Researcher: The target is a bacterial PilZ domain-containing protein.

Target sequence: MNDSNVLEKEKKLTDRLIQAISKLSLQRKKMLEELLHEWDRLDYREDSRIPCFFPVDYSTADRVYQDFINNLSNGGVFIETSASLREGQAISLIFTVPNLQNSFKISGTIVRTERDGIGVKFTKKLTSYQKELINSAIRPK

Starting minibinder: MLERFLALPPNEENAKKKVRILRKYIEFIEEQKREKGVSEKAYRAYLNMAKKIIENLEKPEWRKLLTEEDKKTLEELKKKYEELKQ

Computed backbone of the complex, before any changes:
Amino acid sequence: MNDSNVLEKEKKLTDRLIQAISKLSLQRKKMLEELLHEWDRLDYREDSRIPCFFPVDYSTADRVYQDFINNLSNGGVFIETSASLREGQAISLIFTVPNLQNSFKISGTIVRTERDGIGVKFTKKLTSYQKELINSAIRPK
Amino acid sequence: MLERFLALPPNEENAKKKVRILRKYIEFIEEQKREKGVSEKAYRAYLNMAKKIIENLEKPEWRKLLTEEDKKTLEELKKKYEELKQ
């Protein structure tokens, strides 16, 4: 019920935007298109993956695990594990980055399971600052 | 951390896991060296982590849990580690 209300409001907003866009001059449509492309470029940069191989402690409702993460983005990680885990499980992570004293404590949800591990989507994306801190610690200058 | 991973209870499943993780660690370091994808400081930190896993697996309580295949793999990975350390 609450999801249906949110989707209906979003659909009405989308319909209003489509109507408004159809009335724009060609020049203003092109300006809007350029703005939308700029948003896509910013999102792409924030979602880029950093190659990594960090130790991670993580937990589900039932158990605690010690494994390694690879491929970090602002929105998620992949955890190298053979553990029997399922999509949809809530998960809490703590990992450290080599060369940093900082640890990162993050909540997420398992969104993909594979033979070698699991893909985790973070509840809240890492900030640009947090991701840049990690990049500065491991990337060449 | 790495210390909690190293402190897993000694058993055959965890010994096999440690060898698998060491292999992936060495492969990752090799890739970063080829691509110049990490700073020298980070590269040395990764090597130090690999070194710690090797030293842990060489402890008697861990080494006795390895299959002959895993012992062969460990020796191969130790050779690669020495090459990467150069």
């Amino acid at each position: 019920m609450n999801d249906s209300n949110v989707l209906e409001k979003e659909k009405k907003l989308t319909d209003r935007l489509i109507q408004a866009i159809s009335k724009l001059s060609l020049q203003r449509k092109k300006m809007l298109e350029e703005l939308l492309h700029e948003w896509d470029r910013l999102d792409y940069r924030e979602d880029s993956r950093i190659p990594c191989f960090f130790p991670v402690d993580y937990s589900t409702a039932d158990r605690v695990y010690q494994d390694f993460i690879n491929n970090l983005s602002n929105g998620g990680v992949f955890i190298e594990t053979s553990a029997s885990l399922r999509e949809g499980q809530a998960i809490s992570l703590i990992f450290t980055v080599p060369n940093l004293q900082n640890s990162f404590k993050i909540s997420g949800t398992i969104v993909r399971t594979e033979r070698d591990g699991i893909g985790v989507k973070f509840t809240k994306k890492l900030t640009s600052y947090q991701k840049e801190l990690i990049n500065s610690a491991i990337r060449p200058k | 951390m790495l210390e909690r991973f190293l402190a897993l209870p000694p058993n055959e499943e965890n010994a096999k896991k440690k060898v698998r993780i060491l292999r992936k660690y060495i492969e990752f370091i090799e890739e970063q060296k080829r691509e110049k994808g990490v700073s020298e400081k980070a590269y040395r930190a990764y090597l130090n982590m690999a070194k710690k896993i090797i030293e842990n697996l060489e402890k008697p309580e861990w080494r006795k849990l390895l299959t002959e295949e895993d012992k062969k793999t460990l020796e191969e990975l130790k050779k690669k580690y020495e090459e990467l350390k150069q």

Modeller: Every structure and binding outcome here comes from computation, not measurement.

Researcher: In the starting binder, R20 grazes target E80 and S82, and Y46 rests on target P98. Is R20→M + Y46→L predicted to outperform that parent sequence?

Modeller: No, it is predicted to underperform badly, with no reliable bound pose. Losing the aromatic ring against proline may be the cost, but the replacements can't be judged separately.

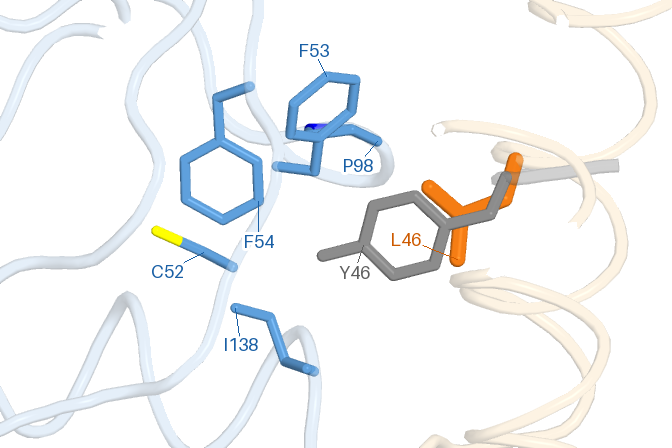
Binder Y46→L near target F53, F54 and P98, with the old side chain gray, the new one orange and target residues blue. Here and below, any dashes link polar atoms that lie close in one sampled model; the text follows the consensus of the predictions, so the two can differ.

Researcher: Binder I21 lies against target F53 and F68, while K24 touches F53 and forms a salt bridge with E80. Before I order I21→G + K24→Y, should I expect better or worse binding?

Modeller: Much worse, by the prediction, and the binder has no clear placement. Glycine removes a hydrophobic side chain and tends to destabilize helices, while tyrosine gives up the charge pair. Either could matter.

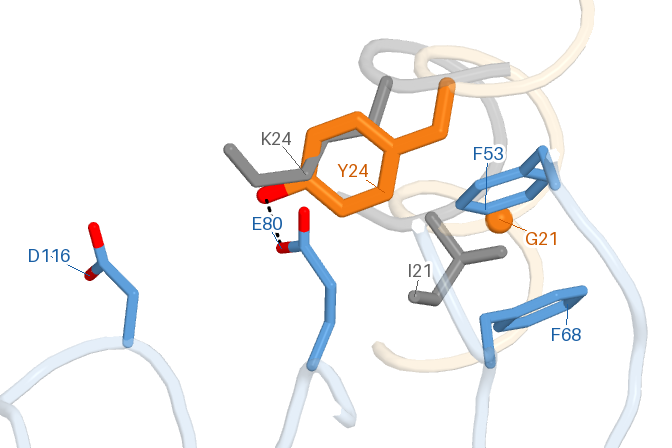
Binder I21→G + K24→Y beside target F53, F68 and E80.

Researcher: Binder M1 brushes target P55, D57 and T96. K17 hydrogen-bonds to the target's Q66 backbone and pairs with D67. If we swap in M1→I + K17→N, does the modelled hold change?

Modeller: Yes, it weakens. I1 settles against target P55, V56, D57, I94 and F95, but N17 only skims D67 and S82. The short, neutral asparagine probably gives up more than isoleucine adds.

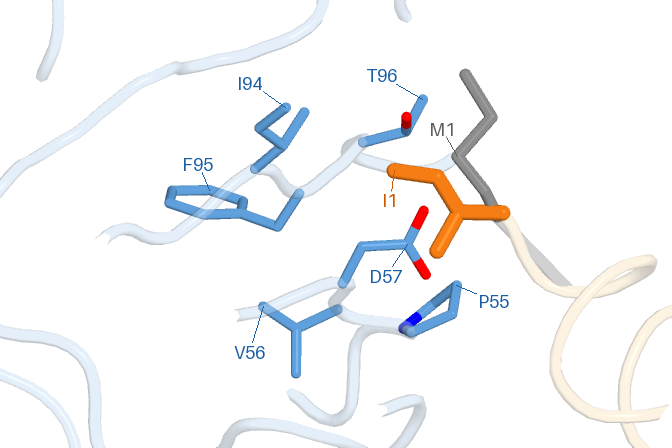
Binder M1→I with target P55, V56, D57, I94 and F95.

Researcher: Binder L2 leans on target F68. Does L2→T beat the parent sequence in predicted binding?

Modeller: No, it underperforms. T2 leaves F68 and hardly reaches target P55. A smaller, more polar side chain likely covers that aromatic surface less well.

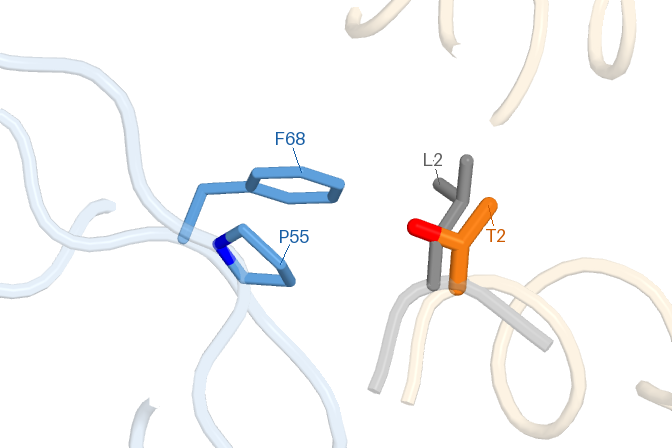
Binder L2→T near target P55 and F68.

Researcher: In a binder loop, G37 lightly touches target I138, R139 and P140, and V38 sits against I138. Is G37→F + V38→Y expected to bind better or worse?

Modeller: Worse; predicted binding drops. Both rings merely graze those same residues, and the close fit on I138 goes. The loop may also miss glycine's flexibility.

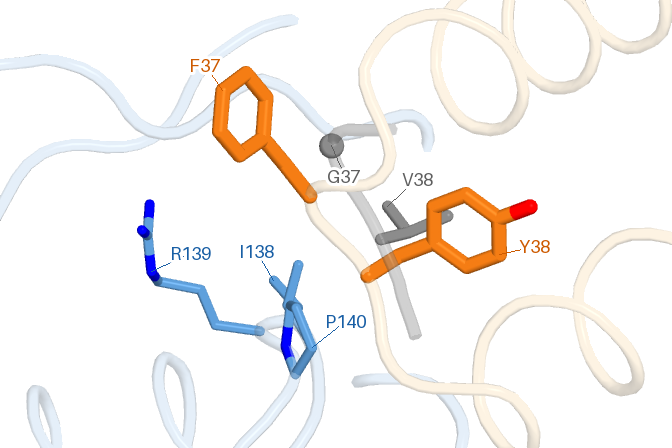
Binder G37→F + V38→Y alongside target I138, R139 and P140.

Researcher: Binder F28 covers target P51, C52 and F53, and K41 lies against target N99. With F28→A + K41→Q, is the predicted grip any different?

Modeller: Yes, it is far weaker, and no dependable pose emerges. Alanine can't cover the hydrophobic patch that phenylalanine does, which is my main suspect, though K41→Q may contribute.

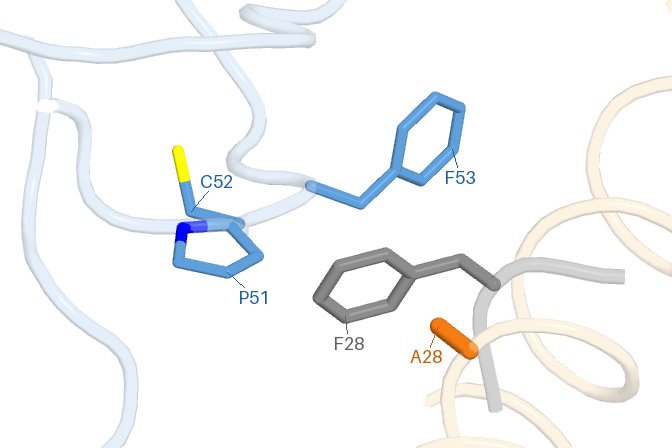
Binder F28→A facing target P51, C52 and F53.

Researcher: Binder M1 has only its light touch on target P55, D57 and T96, and L66 has no consistent target contact. Is M1→S + L66→M predicted to outperform the parent sequence?

Modeller: Yes, it outperforms, and becomes the parent sequence. S1 makes a backbone hydrogen bond to target D57, while M66 stays out of the interface. A small residue may let the chain's end approach D57, but I can't exclude an indirect effect of M66.

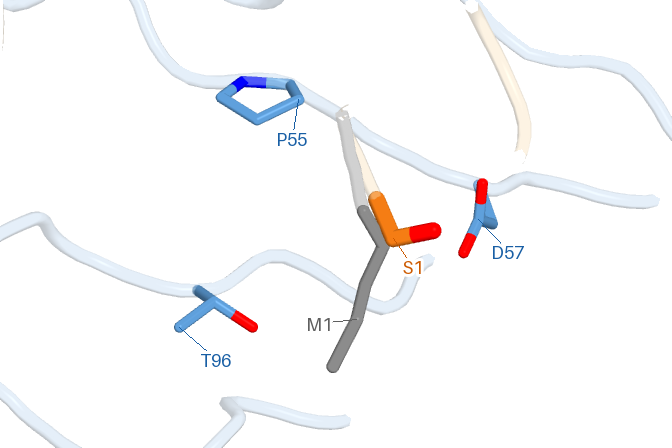
Binder M1→S near target P55, D57 and T96.

Researcher: I'm considering I21→V + K24→R. Binder I21 contacts target F53 and F68, and K24 contacts F53 and pairs with E80. Better or worse in the model?

Modeller: Better; predicted binding improves, so both replacements carry forward. V21 keeps F68 but not F53, and R24 keeps F53 and the salt bridge. Elsewhere, binder L2 loses contact with target P55, and binder Y46 with target F54. Arginine's flat, charged end may suit an acid beside an aromatic ring, but the contacts don't explain the gain or say which replacement earns it.

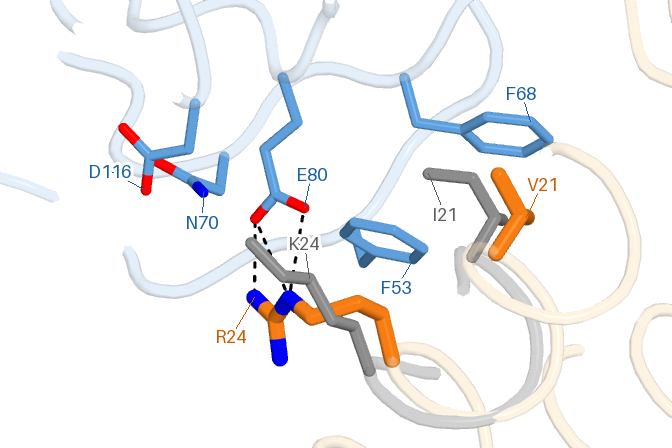
Binder I21→V + K24→R with target F53, F68 and E80.

Researcher: Binder S1 has its backbone bond to target D57, and F5 nestles against target Q66 and F68. Would S1→F + F5→P alter the computed hold?

Modeller: Yes, it falls sharply, leaving no trustworthy pose. Proline removes an aromatic contact and probably distorts the first helix. The bulky F1 could also interfere.

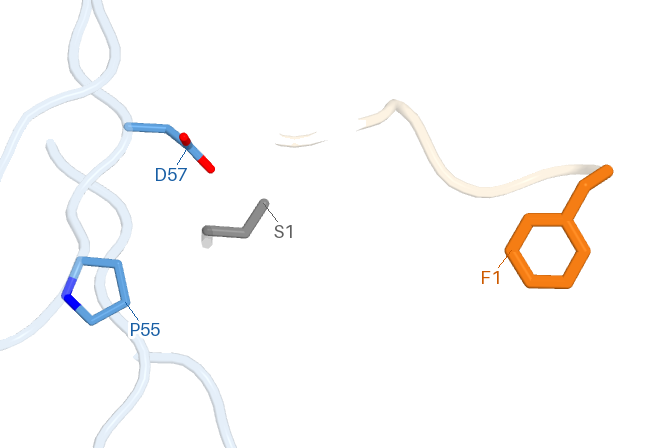
Binder S1→F near target P55 and D57, with the variant overlaid on the parent's pose.

Researcher: Binder V21 touches target F68. Does V21→R come out ahead in predicted binding?

Modeller: No, it underperforms. R21 keeps F68 and adds a salt bridge to target D67, and binder Y46 regains target F54. The added contacts don't account for the drop. Perhaps a long, charged side chain is costly to fit beside this aromatic patch.

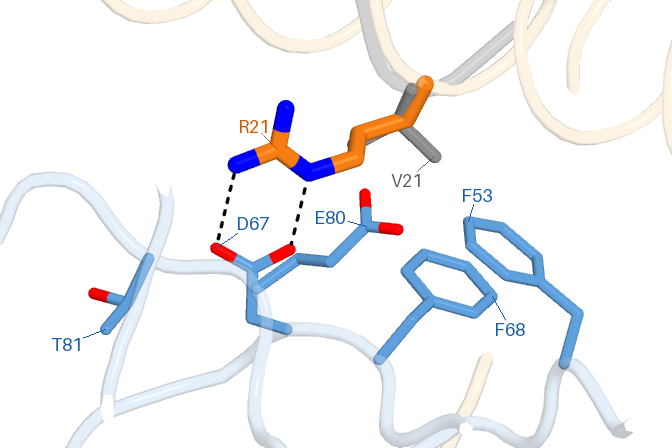
Binder V21→R among target F53, D67, F68 and E80.

Researcher: Binder A42 sits against target I138. If I order A42→F, should I expect tighter or weaker binding?

Modeller: Weaker, as modelled. F42 reaches target P98 and A137 as well as I138. Binder Y46 also gains contact with target F53 and F54, including a hydrogen bond to the F53 backbone. That gives no clear cause, though the ring may crowd a spot suited to alanine.

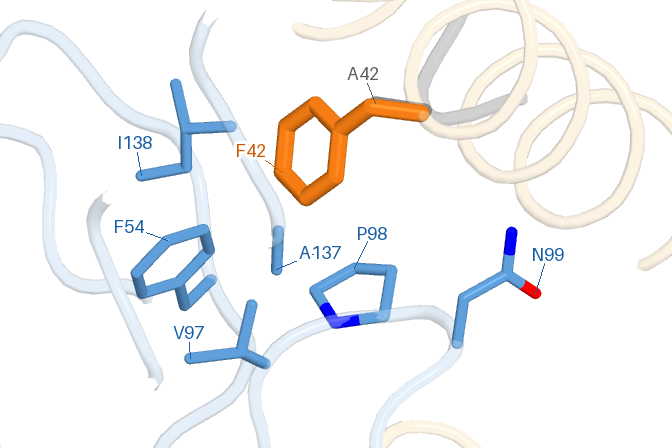
Binder A42→F beside target P98, A137 and I138.

Researcher: Binder R24 lies on target F53 and pairs with E80. If we swap in R24→E, does the predicted hold change?

Modeller: Yes, the binder loses much of it. E24 puts a negative charge close to target E80, so repulsion likely replaces attraction. Binder V38, Y46 and M49 gain contacts with target I138, F54 and P98 respectively, without making up for it.

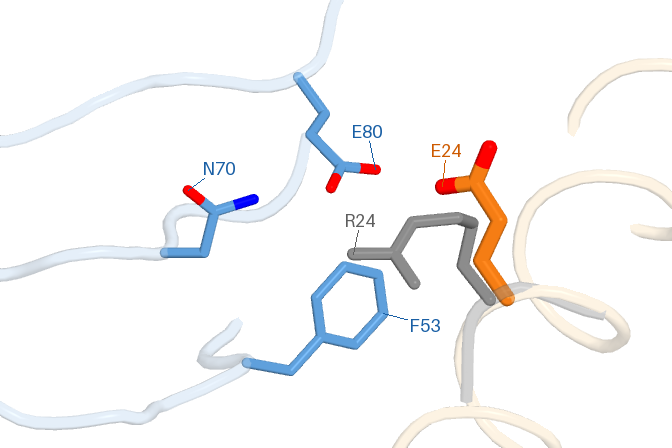
Binder R24→E near target F53, N70 and E80.

Researcher: Binder R4 forms a salt bridge with target D57 and touches Q66. Is R4→M predicted to outperform the parent sequence?

Modeller: No, they perform alike, and R4 stays. M4 still lies against D57 without a charge pair. This salt bridge seems to add little, perhaps because water competes for it.

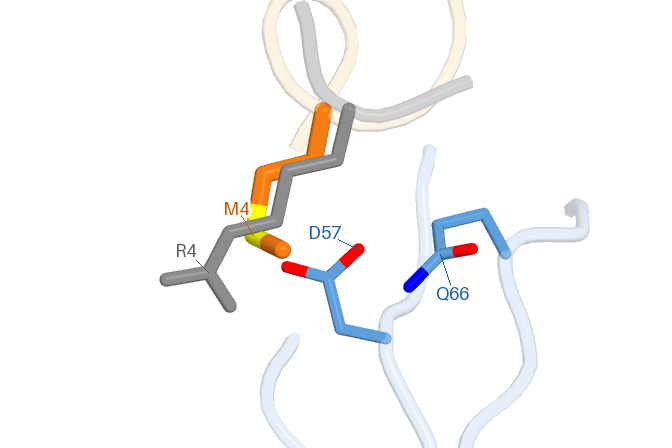
Binder R4→M with target D57 and Q66.

Researcher: Binder K41 contacts target N99, and A45 just brushes target P98 and N99. Would K41→D + A45→L be expected to bind better or worse?

Modeller: Worse; computed binding drops. L45 sits against P98 and N99, but D41 has no lasting contact, and binder Y46 trades target P98 for F54. Aspartate may be too short to reach N99, or leucine may displace the tyrosine.

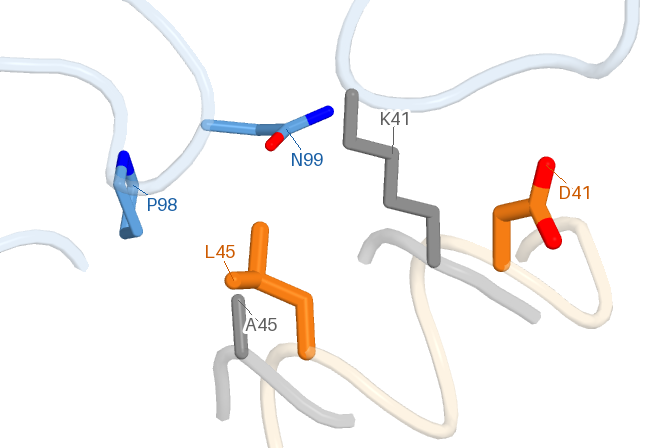
Binder K41→D + A45→L next to target P98 and N99.

Researcher: Binder Y25 contacts target F53 and F68 and hydrogen-bonds to the F53 backbone. Does Y25→L change the modelled grip?

Modeller: Yes, it holds on far better, and this is now the parent sequence. L25 keeps only the packing against F53, but its neighbours adjust. Binder V21 gains F53, A45 gains target P98, and Y46 takes over the hydrogen bond to the F53 backbone. The smaller leucine probably lets the surfaces settle together. That Y46 bond is unlikely to be the whole reason, since A42→F has it too.

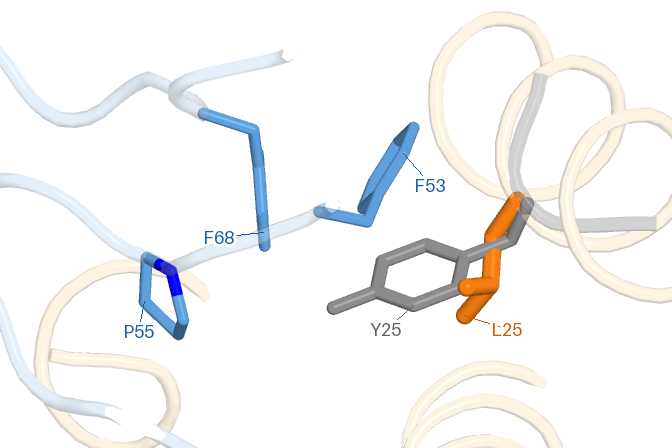
Binder Y25→L facing target F53, P55 and F68.

Researcher: Binder E30 makes no regular contact with the target. Does E30→K outperform the parent sequence in the prediction?

Modeller: No, they perform alike, so E30 remains. K30 doesn't engage the target either, which is probably why reversing the charge matters so little.

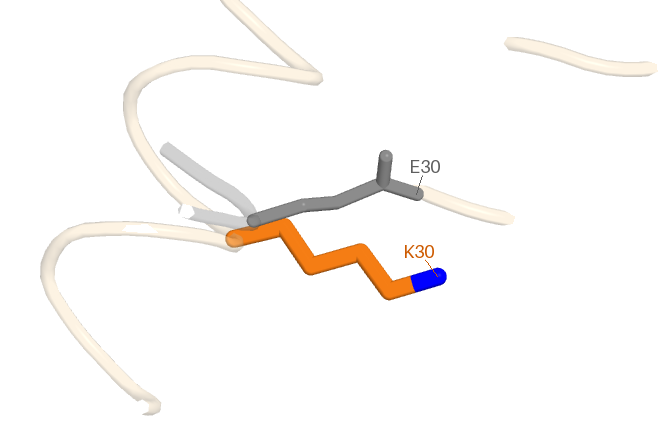
Binder E30→K, with no target residue near enough to draw.

Researcher: Binder L25 rests on target F53, and A45 on target P98 and N99. I'm weighing L25→I + A45→E. Is predicted binding better or worse?

Modeller: Worse. I25 adds target F68, and binder L8 picks up target Q66, but E45 keeps only P98. Binder V21 loses F53, and M49 loses target P55 and P98. Isoleucine's branching near the backbone or glutamate's size and charge could be upsetting the fit.

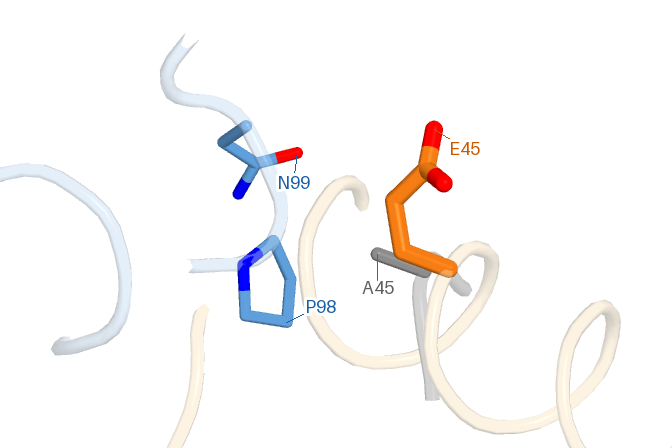
Binder A45→E beside target P98 and N99.

Researcher: Binder K17 bonds to the target's Q66 backbone and pairs with D67, while V38 now only skims target I138 and P140. With K17→I + V38→D, is the expected hold different?

Modeller: Yes, it is much weaker, with no convincing pose. Isoleucine can make neither of lysine's polar interactions, which fits the drop in the variant containing K17→N. Still, an aspartate near hydrophobic I138 may share the blame.

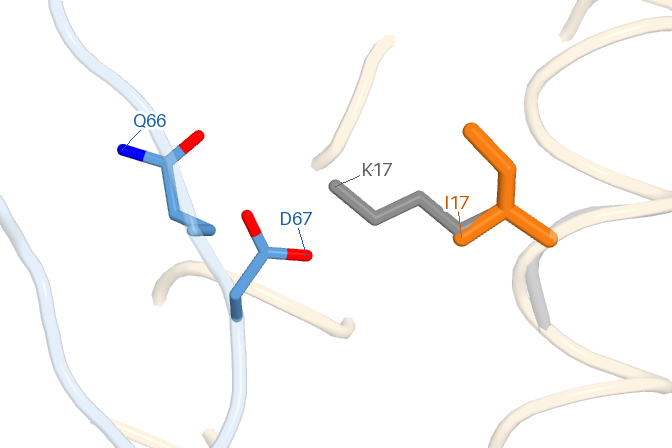
Binder K17→I near target Q66 and D67, with the variant superimposed on the parent's pose.

Researcher: Binder V21 contacts target F53 and F68, and V38 grazes target I138 and P140. Is V21→F + V38→I predicted to outperform the parent sequence?

Modeller: No, it underperforms. F21 spreads across target F53, D67, F68 and E80, while I38 only brushes I138, R139 and P140. The ring may crowd the neighbouring salt bridges, though its effect isn't isolated.

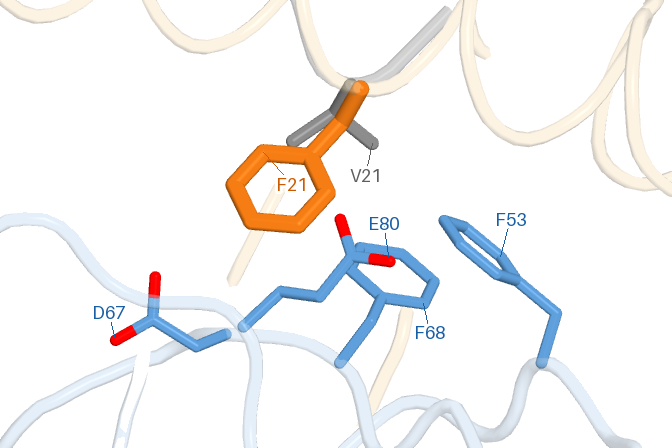
Binder V21→F among target F53, D67, F68 and E80.

Researcher: Which design is best overall?

Modeller: The one carrying M1→S + I21→V + K24→R + Y25→L + L66→M. It has a confident modelled interface and is predicted to bind far better than the starting binder.

Final sequence: SLERFLALPPNEENAKKKVRVLRRLIEFIEEQKREKGVSEKAYRAYLNMAKKIIENLEKPEWRKLMTEEDKKTLEELKKKYEELKQ

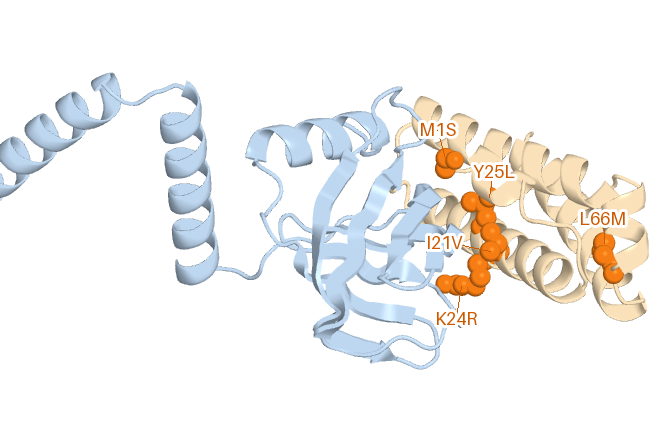
The final complex, with the target pale blue, the binder pale orange and side chains that differ from the start as orange spheres.

Researcher: What does this target want from a binder?

Modeller: The predictions favor well-fitted hydrophobic cover over target F53 and F68. That means compact valine at binder position 21 and leucine rather than tyrosine at 25, flanked by aromatic F5 and F28. Leucine also does better than threonine at 2.

Beside that patch, they favor positive charge at binder 24 for target E80, and probably at 17 for target D67. The charges at binder 4 and 30 matter little.

Along the third helix, they favor keeping Y46 and M49 against target P98, K41 against N99, and alanines at 42 and 45. Backbone hydrogen bonds from binder S1 to target D57 and from binder S39 to target I138 complete the interface. Many of these preferences rest on paired replacements or modelled contacts alone, so they are tentative.

The predictions argue against an acid facing target E80, long or bulky residues at binder 21 and 42, and probably proline in the first helix or large rings in the loop at 37 and 38. Extra contacts alone often fail to improve predicted binding here.